Designing a nanobody against a PTS lactose/cellobiose IIA subunit

The target was subunit IIA of a lactose/cellobiose phosphotransferase system (PTS), a bacterial sugar uptake pathway. The site was a largely helical surface mixing acidic and hydrophobic side chains. All structures and outcomes here came from computational prediction, and real binding may differ.

Target sequence: MAINFEEISFGIVAMSGEARGLMMEAVQKSKMKLFDEANDLIRQSEDKLIEAEKKHMDAVVEEAQGIKHEFSILFVHAEDQLLTTQTLLLVAREFIELYKRIE

Starting nanobody: QVQLVESGGGLVQAGGSLRLSCAASGFIYIMIFMYWYRQAPGKEREWVAAIVEMMGIGRYADSVKGRFTISRDNAKNTVYLQMNSLKPEDTAVYYCNVRYHSIWVGSYDYWGQGTQVTVSA

In silico complex, binder last:
């Protein structure tokens, strides 16, 4: 049974959005020098990102196994939300380290 | 130009282990999909494992789940396949495959030359 791309796509968008919110909150906490809270928010954001990545991998595995799917602009949108959120995680971590070093 | 070089194949007794490597060069800095496939004599090429996502989550074909582990070293642009508890039915040429992120537009995928894994009874 083929996966439901609409359901997967909405899940990816939702989890990616939650992760992004947590990442931005972590950066705000680091501005306030609240680094323990910032790190905890990053861990929470990573958990949401893992959920999104697991959903995305379900589609990736079907493609790898030769299952063909129709083009879906919604899934393309979900993928760009996931990828930009992954990039934001890298940047958020760097901002937290930067705030540790500046006064 | 993307190039993939597999290594680590060889002859091993059943129950043994091997670690395959796939060194990649020529990649641009963008997230890419990395896979292992295998092809036994007289059979179609089959998917074995994938690692695509930032968090390093691997996915595995049912036939290898629990025995094989895919991992990635981004600093070396290298993907590994740790193969434990090998069985004679794992005998195949193992191929590394890399794709740019596009499951719709057609094939921009790259394949290595393959590395032979032979598991004796």
């Amino acid at each position: 049974m083929a996966i439901n791309f609409e359901e997967i796509s909405f899940g990816i968008v939702a989890m990616s959005g939650e992760a992004r919110g947590l990442m931005m909150e972590a950066v705000q906490k680091s501005k306030m020098k609240l680094f323990d809270e910032a790190n905890d928010l990053i861990r929470q954001s990573e958990d949401k990102l893992i959920e999104a990545e697991k959903k995305h991998m379900d589609a990736v595995v079907e493609e790898a196994q030769g299952i063909k799917h129709e083009f879906s602009i919604l899934f393309v949108h979900a993928e760009d939300q996931l990828l930009t959120t992954q990039t934001l995680l890298l940047v958020a971590r760097e901002f937290i380290e930067l705030y540790k070093r500046i006064e | 130009q993307v190039q993939l070089v597999e290594s680590g194949g060889g002859l091993v007794q059943a129950g043994g282990s091997l670690r395959l490597s796939c060194a990649a060069s020529g990649f641009i800095y963008i997230m890419i999909f990395m896979y292992w496939y295998r092809q036994a004599p007289g059979k179609e090429r089959e998917w074995v494992a994938a690692i695509v996502e930032m968090m390093g989550i691997g996915r595995y074909a049912d036939s290898v789940k629990g025995r094989f582990t895919i991992s990635r070293d981004n600093a070396k642009n290298t993907v590994y396949l740790q193969m434990n508890s090998l069985k004679p039915e794992d005998t195949a040429v193992y191929y590394c495959n890399v794709r740019y992120h596009s499951i719709w537009v057609g094939s921009y995928d790259y394949w290595g030359q393959g590395t032979q894994v032979t598991v004796s009874a």

Numbering ran sequentially along each chain, without an antibody scheme. The nanobody's CDR1 and framework lay against target Val60 and Ala64, CDR2 around target Glu53 and Met57, and CDR3 near target Phe75. Each variant was built on, and compared with, the best design so far, called the template. All changes were in the binder.

Met55Phe with Ile57Val, both in CDR2, was predicted to be tolerated. Phe55 took over methionine's contacts with target Glu46, Leu49, Ile50 and Glu53, keeping the backbone hydrogen bond to the last. The shorter Val57 lost target Ile50 and Glu53 and only grazed Met57. The template was unchanged.

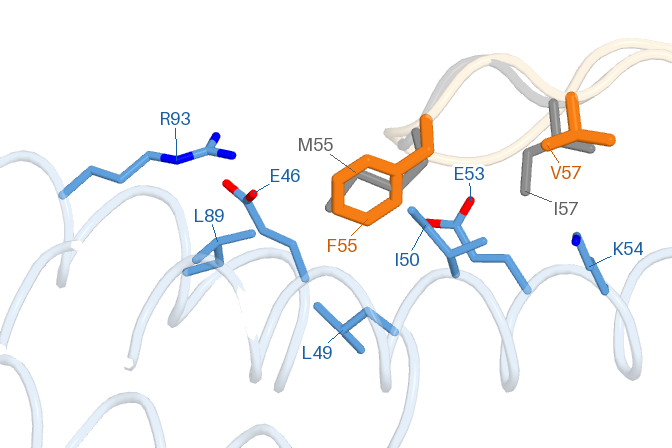
Met55Phe and Ile57Val near target Leu49, Ile50 and Glu53, with old side chains gray, new ones orange and target residues blue. These views use one predicted model apiece and draw its polar contacts as dashes; the text follows the consensus of the predictions, so the two can differ.

Met31Arg, Met55Phe and Ser107Arg gave a predicted gain and became the template. Arg31 in CDR1 still rested on target Leu83, Phe55 kept methionine's partners, and position 107 in CDR3 had no lasting contact before or after. The contacts did not explain the gain, although added positive charge may have suited this acidic surface.

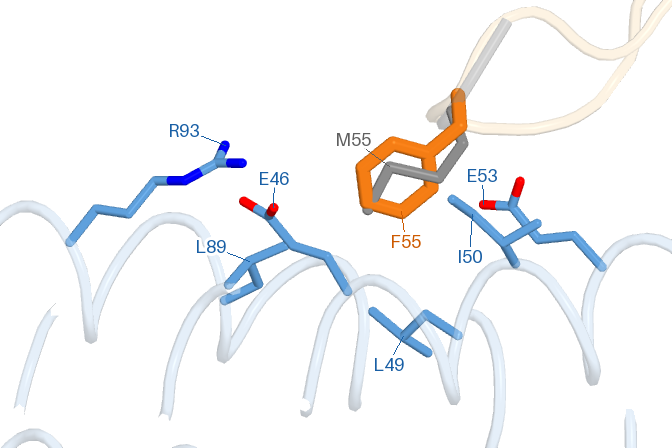
Met55Phe beside target Glu46, Leu49, Ile50 and Glu53.

Phe33Thr, Met54Phe and Arg99Tyr were predicted to weaken binding greatly and were discarded. Thr33 in CDR1 gave up target His56, and Tyr99 in CDR3 lost the salt bridge to target Glu63. Phe54 in CDR2 still met target Gln86, Leu89 and Leu90 but lost its backbone hydrogen bond to target Glu53. The whole binder shifted, so blame was hard to assign.

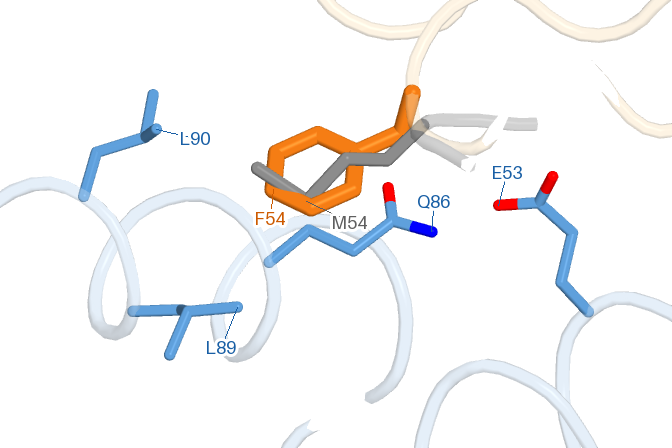
Met54Phe near target Glu53, Gln86, Leu89 and Leu90.

Phe33Leu with Glu53Asn made little predicted difference and was not kept. Leu33 touched target Val60 instead of His56. Asn53 in CDR2 lost glutamate's hydrogen bonds to target His56 and Gln86, but also removed a negative charge beside the target's own Glu53, which now paired with binder Arg31. These effects may have cancelled.

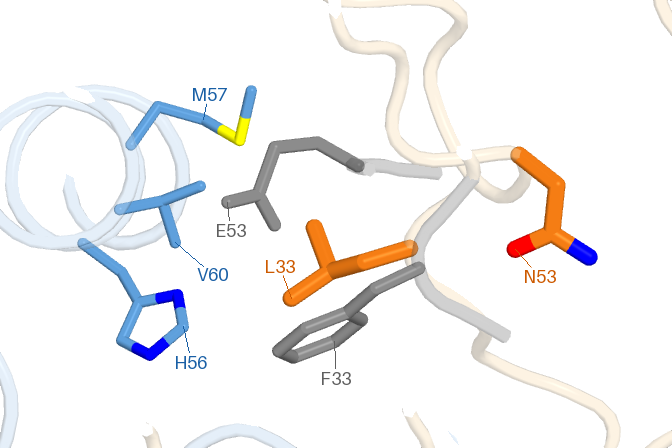
Glu53Asn and Phe33Leu near target His56, Met57 and Val60, with the old binder laid onto the new pose.

Phe55Pro with Arg59His produced a large predicted loss and was dropped. No reliable arrangement of the complex emerged, leaving the new contacts unknown. Proline lacks the backbone NH that could donate a hydrogen bond to target Glu53. Histidine, shorter and mostly neutral, was probably a poor substitute for CDR2's Arg59, which had formed a salt bridge with target Asp58.

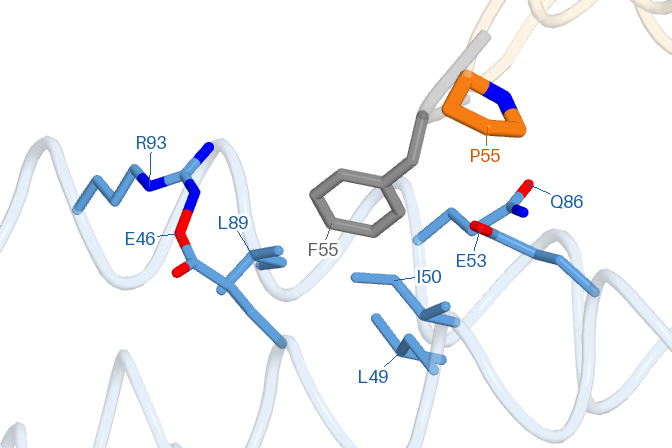
Phe55Pro beside target Leu49, Ile50 and Glu53.

Glu53Arg, Phe55Lys and Val105Asn were predicted to be severely damaging, and the template stayed. The binder's placement was again too uncertain to read. Lysine may have suited target Leu49 and Ile50 poorly, and arginine could not accept hydrogen bonds as binder Glu53 could. Val105 in CDR3 had made no stable contact.

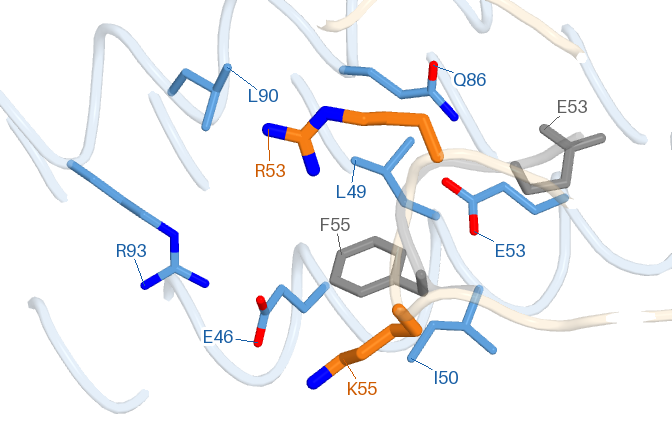
Phe55Lys and Glu53Arg near target Leu49, Ile50, Glu53 and Gln86.

Val52Ser with Val105Ser was predicted to strengthen binding and became the template. Val52 in CDR2 had leaned on target Met57 and Val60. Serine kept Met57 and added a hydrogen bond to target Glu53, a natural partner for a hydroxyl. Position 105 still had no lasting contact, making Ser52 the likelier contributor, though it was not tested alone.

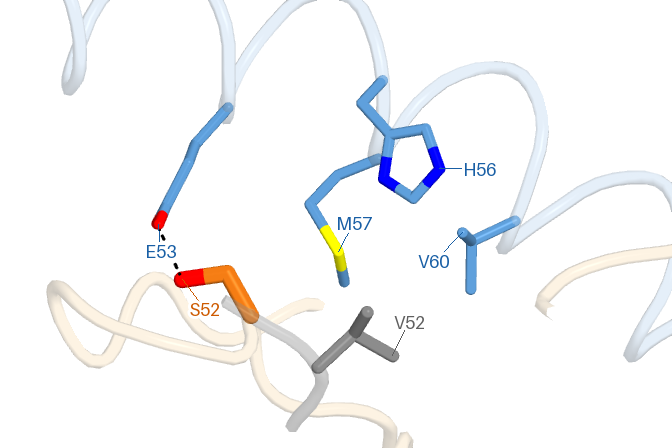
Val52Ser among target Glu53, His56, Met57 and Val60.

Ser52Arg with Phe55Tyr brought a steep predicted loss and was set aside. Arg52 hydrogen-bonded to target Gln86 instead of Glu53, while binder Arg31 lost its own bond to Gln86. Tyr55 lost target Leu49 and the backbone bond to target Glu53. The larger side chains may have crowded the loop.

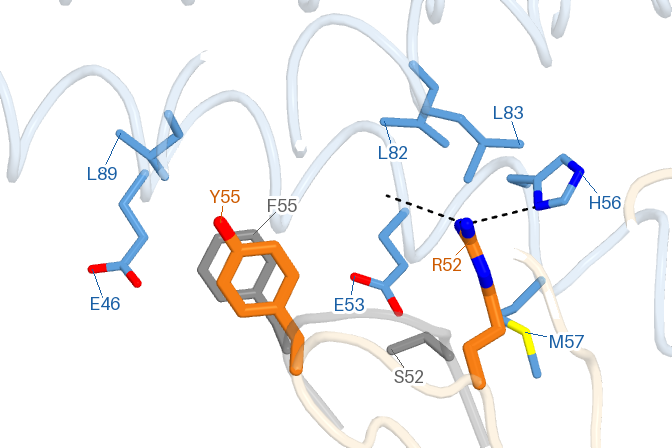
Phe55Tyr and Ser52Arg near target Glu46, Glu53, His56 and Met57.

Ser52Gly with Ile57Asn was predicted to weaken binding and was not adopted. Without a hydroxyl, Gly52 only brushed target Glu53 and Met57. Asn57 kept isoleucine's contact with target Lys54 and hydrogen-bonded to target Glu53, but this apparently did not compensate.

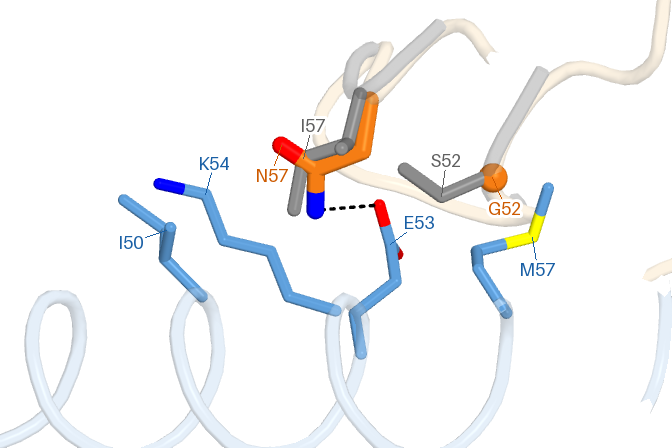
Ile57Asn and Ser52Gly near target Glu53, Lys54 and Met57.

Met54Arg with Trp104His was predicted to be damaging, so the template remained. Arg54 retained methionine's contacts but placed a charge beside hydrophobic target Leu90. His104 in CDR3 lost tryptophan's hold on target Phe71 and Val76. Either could have been responsible.

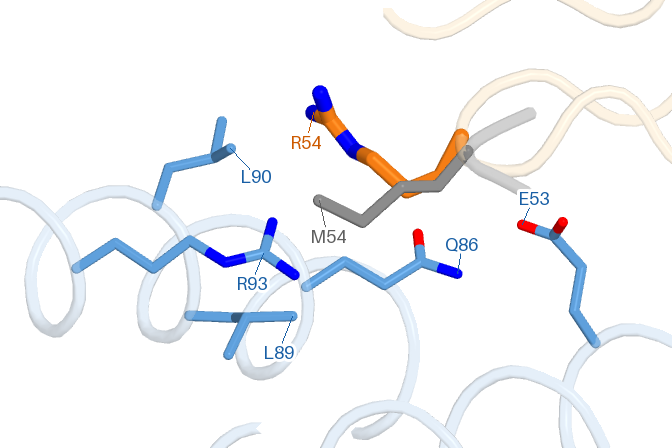
Met54Arg near target Glu53, Gln86, Leu89 and Leu90.

Ile51Leu with Arg99Glu gave a predicted loss and was discarded. Position 51 in CDR2 only skimmed target Met57 in either form. Arg99 had been in slight contact with target Glu63, whereas Glu99 had no stable partner, perhaps because like charges repel. Binder Arg31 also lost target Leu83 and Gln86.

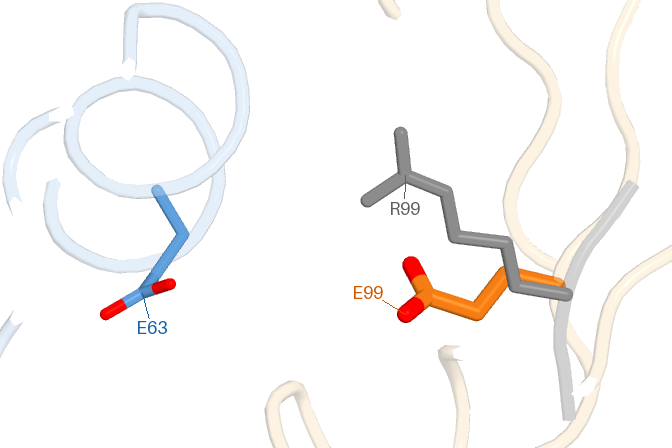
Arg99Glu near target Glu63.

Arg31Glu with Phe33Asn left predicted binding about the same and was not kept. Glu31 gave up arginine's contact with target Leu83 and its hydrogen bonds to target Gln86 and Thr87. Asn33 only grazed target His56, on which phenylalanine had rested, along with Met57 and Val60. The lost contacts seemed dispensable, which cast doubt on crediting Arg31 with the earlier gain.

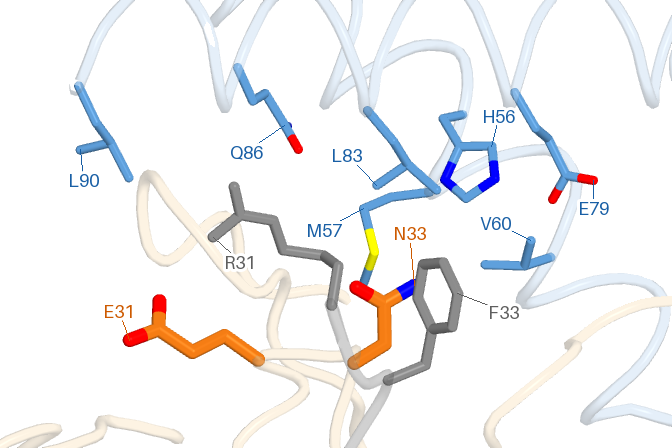
Arg31Glu and Phe33Asn near target His56, Val60, Leu83 and Gln86.

Phe33Val with Tyr108Glu was predicted to be advantageous and became the template. Val33 left target His56 for Met57 and Val60, hydrophobic partners suited to a compact aliphatic side chain, and binder Glu53 regained a hydrogen bond to that histidine. Position 108 in CDR3 had no lasting contact either way, though an indirect contribution remained possible.

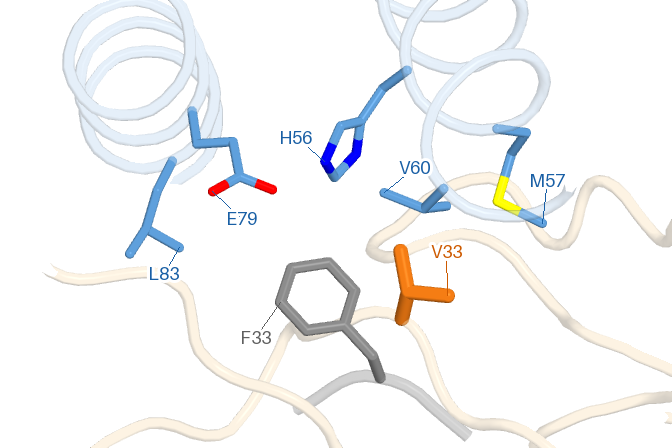
Phe33Val near target His56, Met57 and Val60.

Val33Tyr, Ser52Phe and Arg59Tyr were predicted to weaken binding sharply and were dropped. Tyr33 lost target Val60 but hydrogen-bonded to His56, and Phe52 lost serine's bond to target Glu53. Tyr59 traded the salt bridge with target Asp58 for a hydrogen bond to target Glu53. The binder shifted, suggesting that these rings did not fit together in the old arrangement.

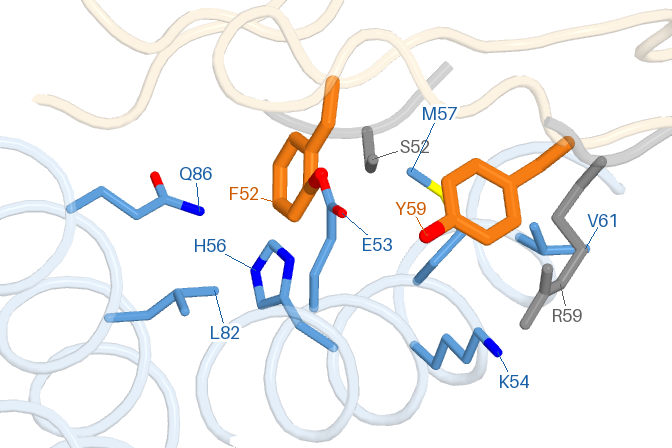
Arg59Tyr and Ser52Phe near target Glu53, His56, Met57 and Val61.

Ile57Val with His101Arg was predicted to be tolerated, leaving the template in place. Val57 kept target Lys54 and exchanged Glu53 for Met57. In CDR3, Arg101 replaced histidine's hydrogen bonds to target Glu63 and Glu79 with salt bridges. Binder Arg99, however, lost its salt bridge to Glu63, so the arginines may simply have competed.

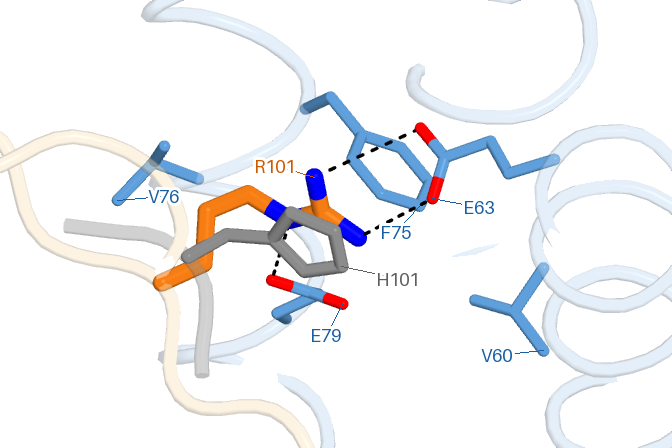
His101Arg among target Glu63, Phe75, Val76 and Glu79.

Gly56Ser with Trp104Val had little predicted effect and was not retained. Position 56 in CDR2 only brushed target Glu53 before and after. Trp104 already lacked stable contacts in this template, and valine added none, which probably explained why the ring could be spared.

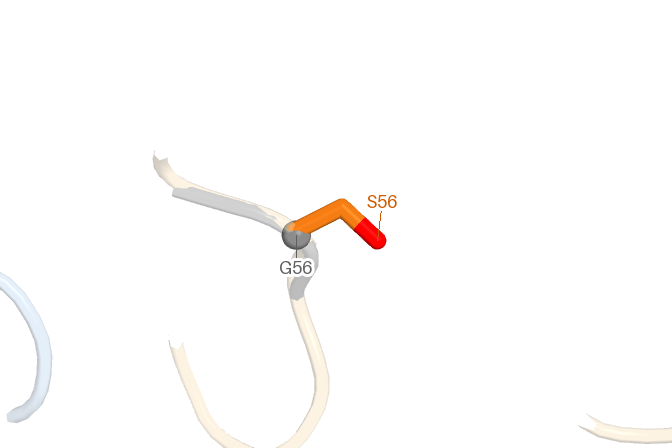
Gly56Ser, with no target residue close enough to be drawn.

The best design therefore carried Met31Arg, Phe33Val, Val52Ser, Met55Phe, Val105Ser, Ser107Arg and Tyr108Glu. It was predicted to bind far better than the starting nanobody, with a confidently modelled interface.

Final nanobody: QVQLVESGGGLVQAGGSLRLSCAASGFIYIRIVMYWYRQAPGKEREWVAAISEMFGIGRYADSVKGRFTISRDNAKNTVYLQMNSLKPEDTAVYYCNVRYHSIWSGREDYWGQGTQVTVSA

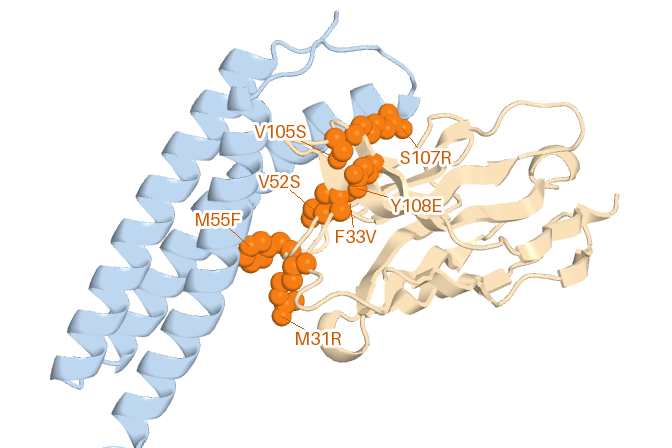
The final complex, with the target pale blue, the binder pale orange and side chains differing from the start as orange spheres.

Because changes always came in groups, the preferences were inferences. The predictions favored a CDR2 fitted around target Glu53, with a small hydroxyl at binder position 52 and backbone hydrogen bonds from positions 54 and 55. They favored methionine at 54 against target Leu90, phenylalanine or methionine at 55 against target Leu49 and Ile50, and isoleucine or valine at 57. Compact Val33 suited target Met57 and Val60, beside the untested Tyr35 and Trp47, which covered the helix toward target Ala64.

The target's acidic residues were best met by Arg59 at Asp58, Arg99 at Glu63, and histidine or arginine at 101 between Glu63 and Glu79, while binder Ile103 covered target Phe71 and Val76. Binder positions 31, 56 and 104 appeared more forgiving. The predictions argued against bulk or glycine at 52, phenylalanine or arginine at 54, proline, lysine or tyrosine at 55, and giving up the arginines at 59 and 99.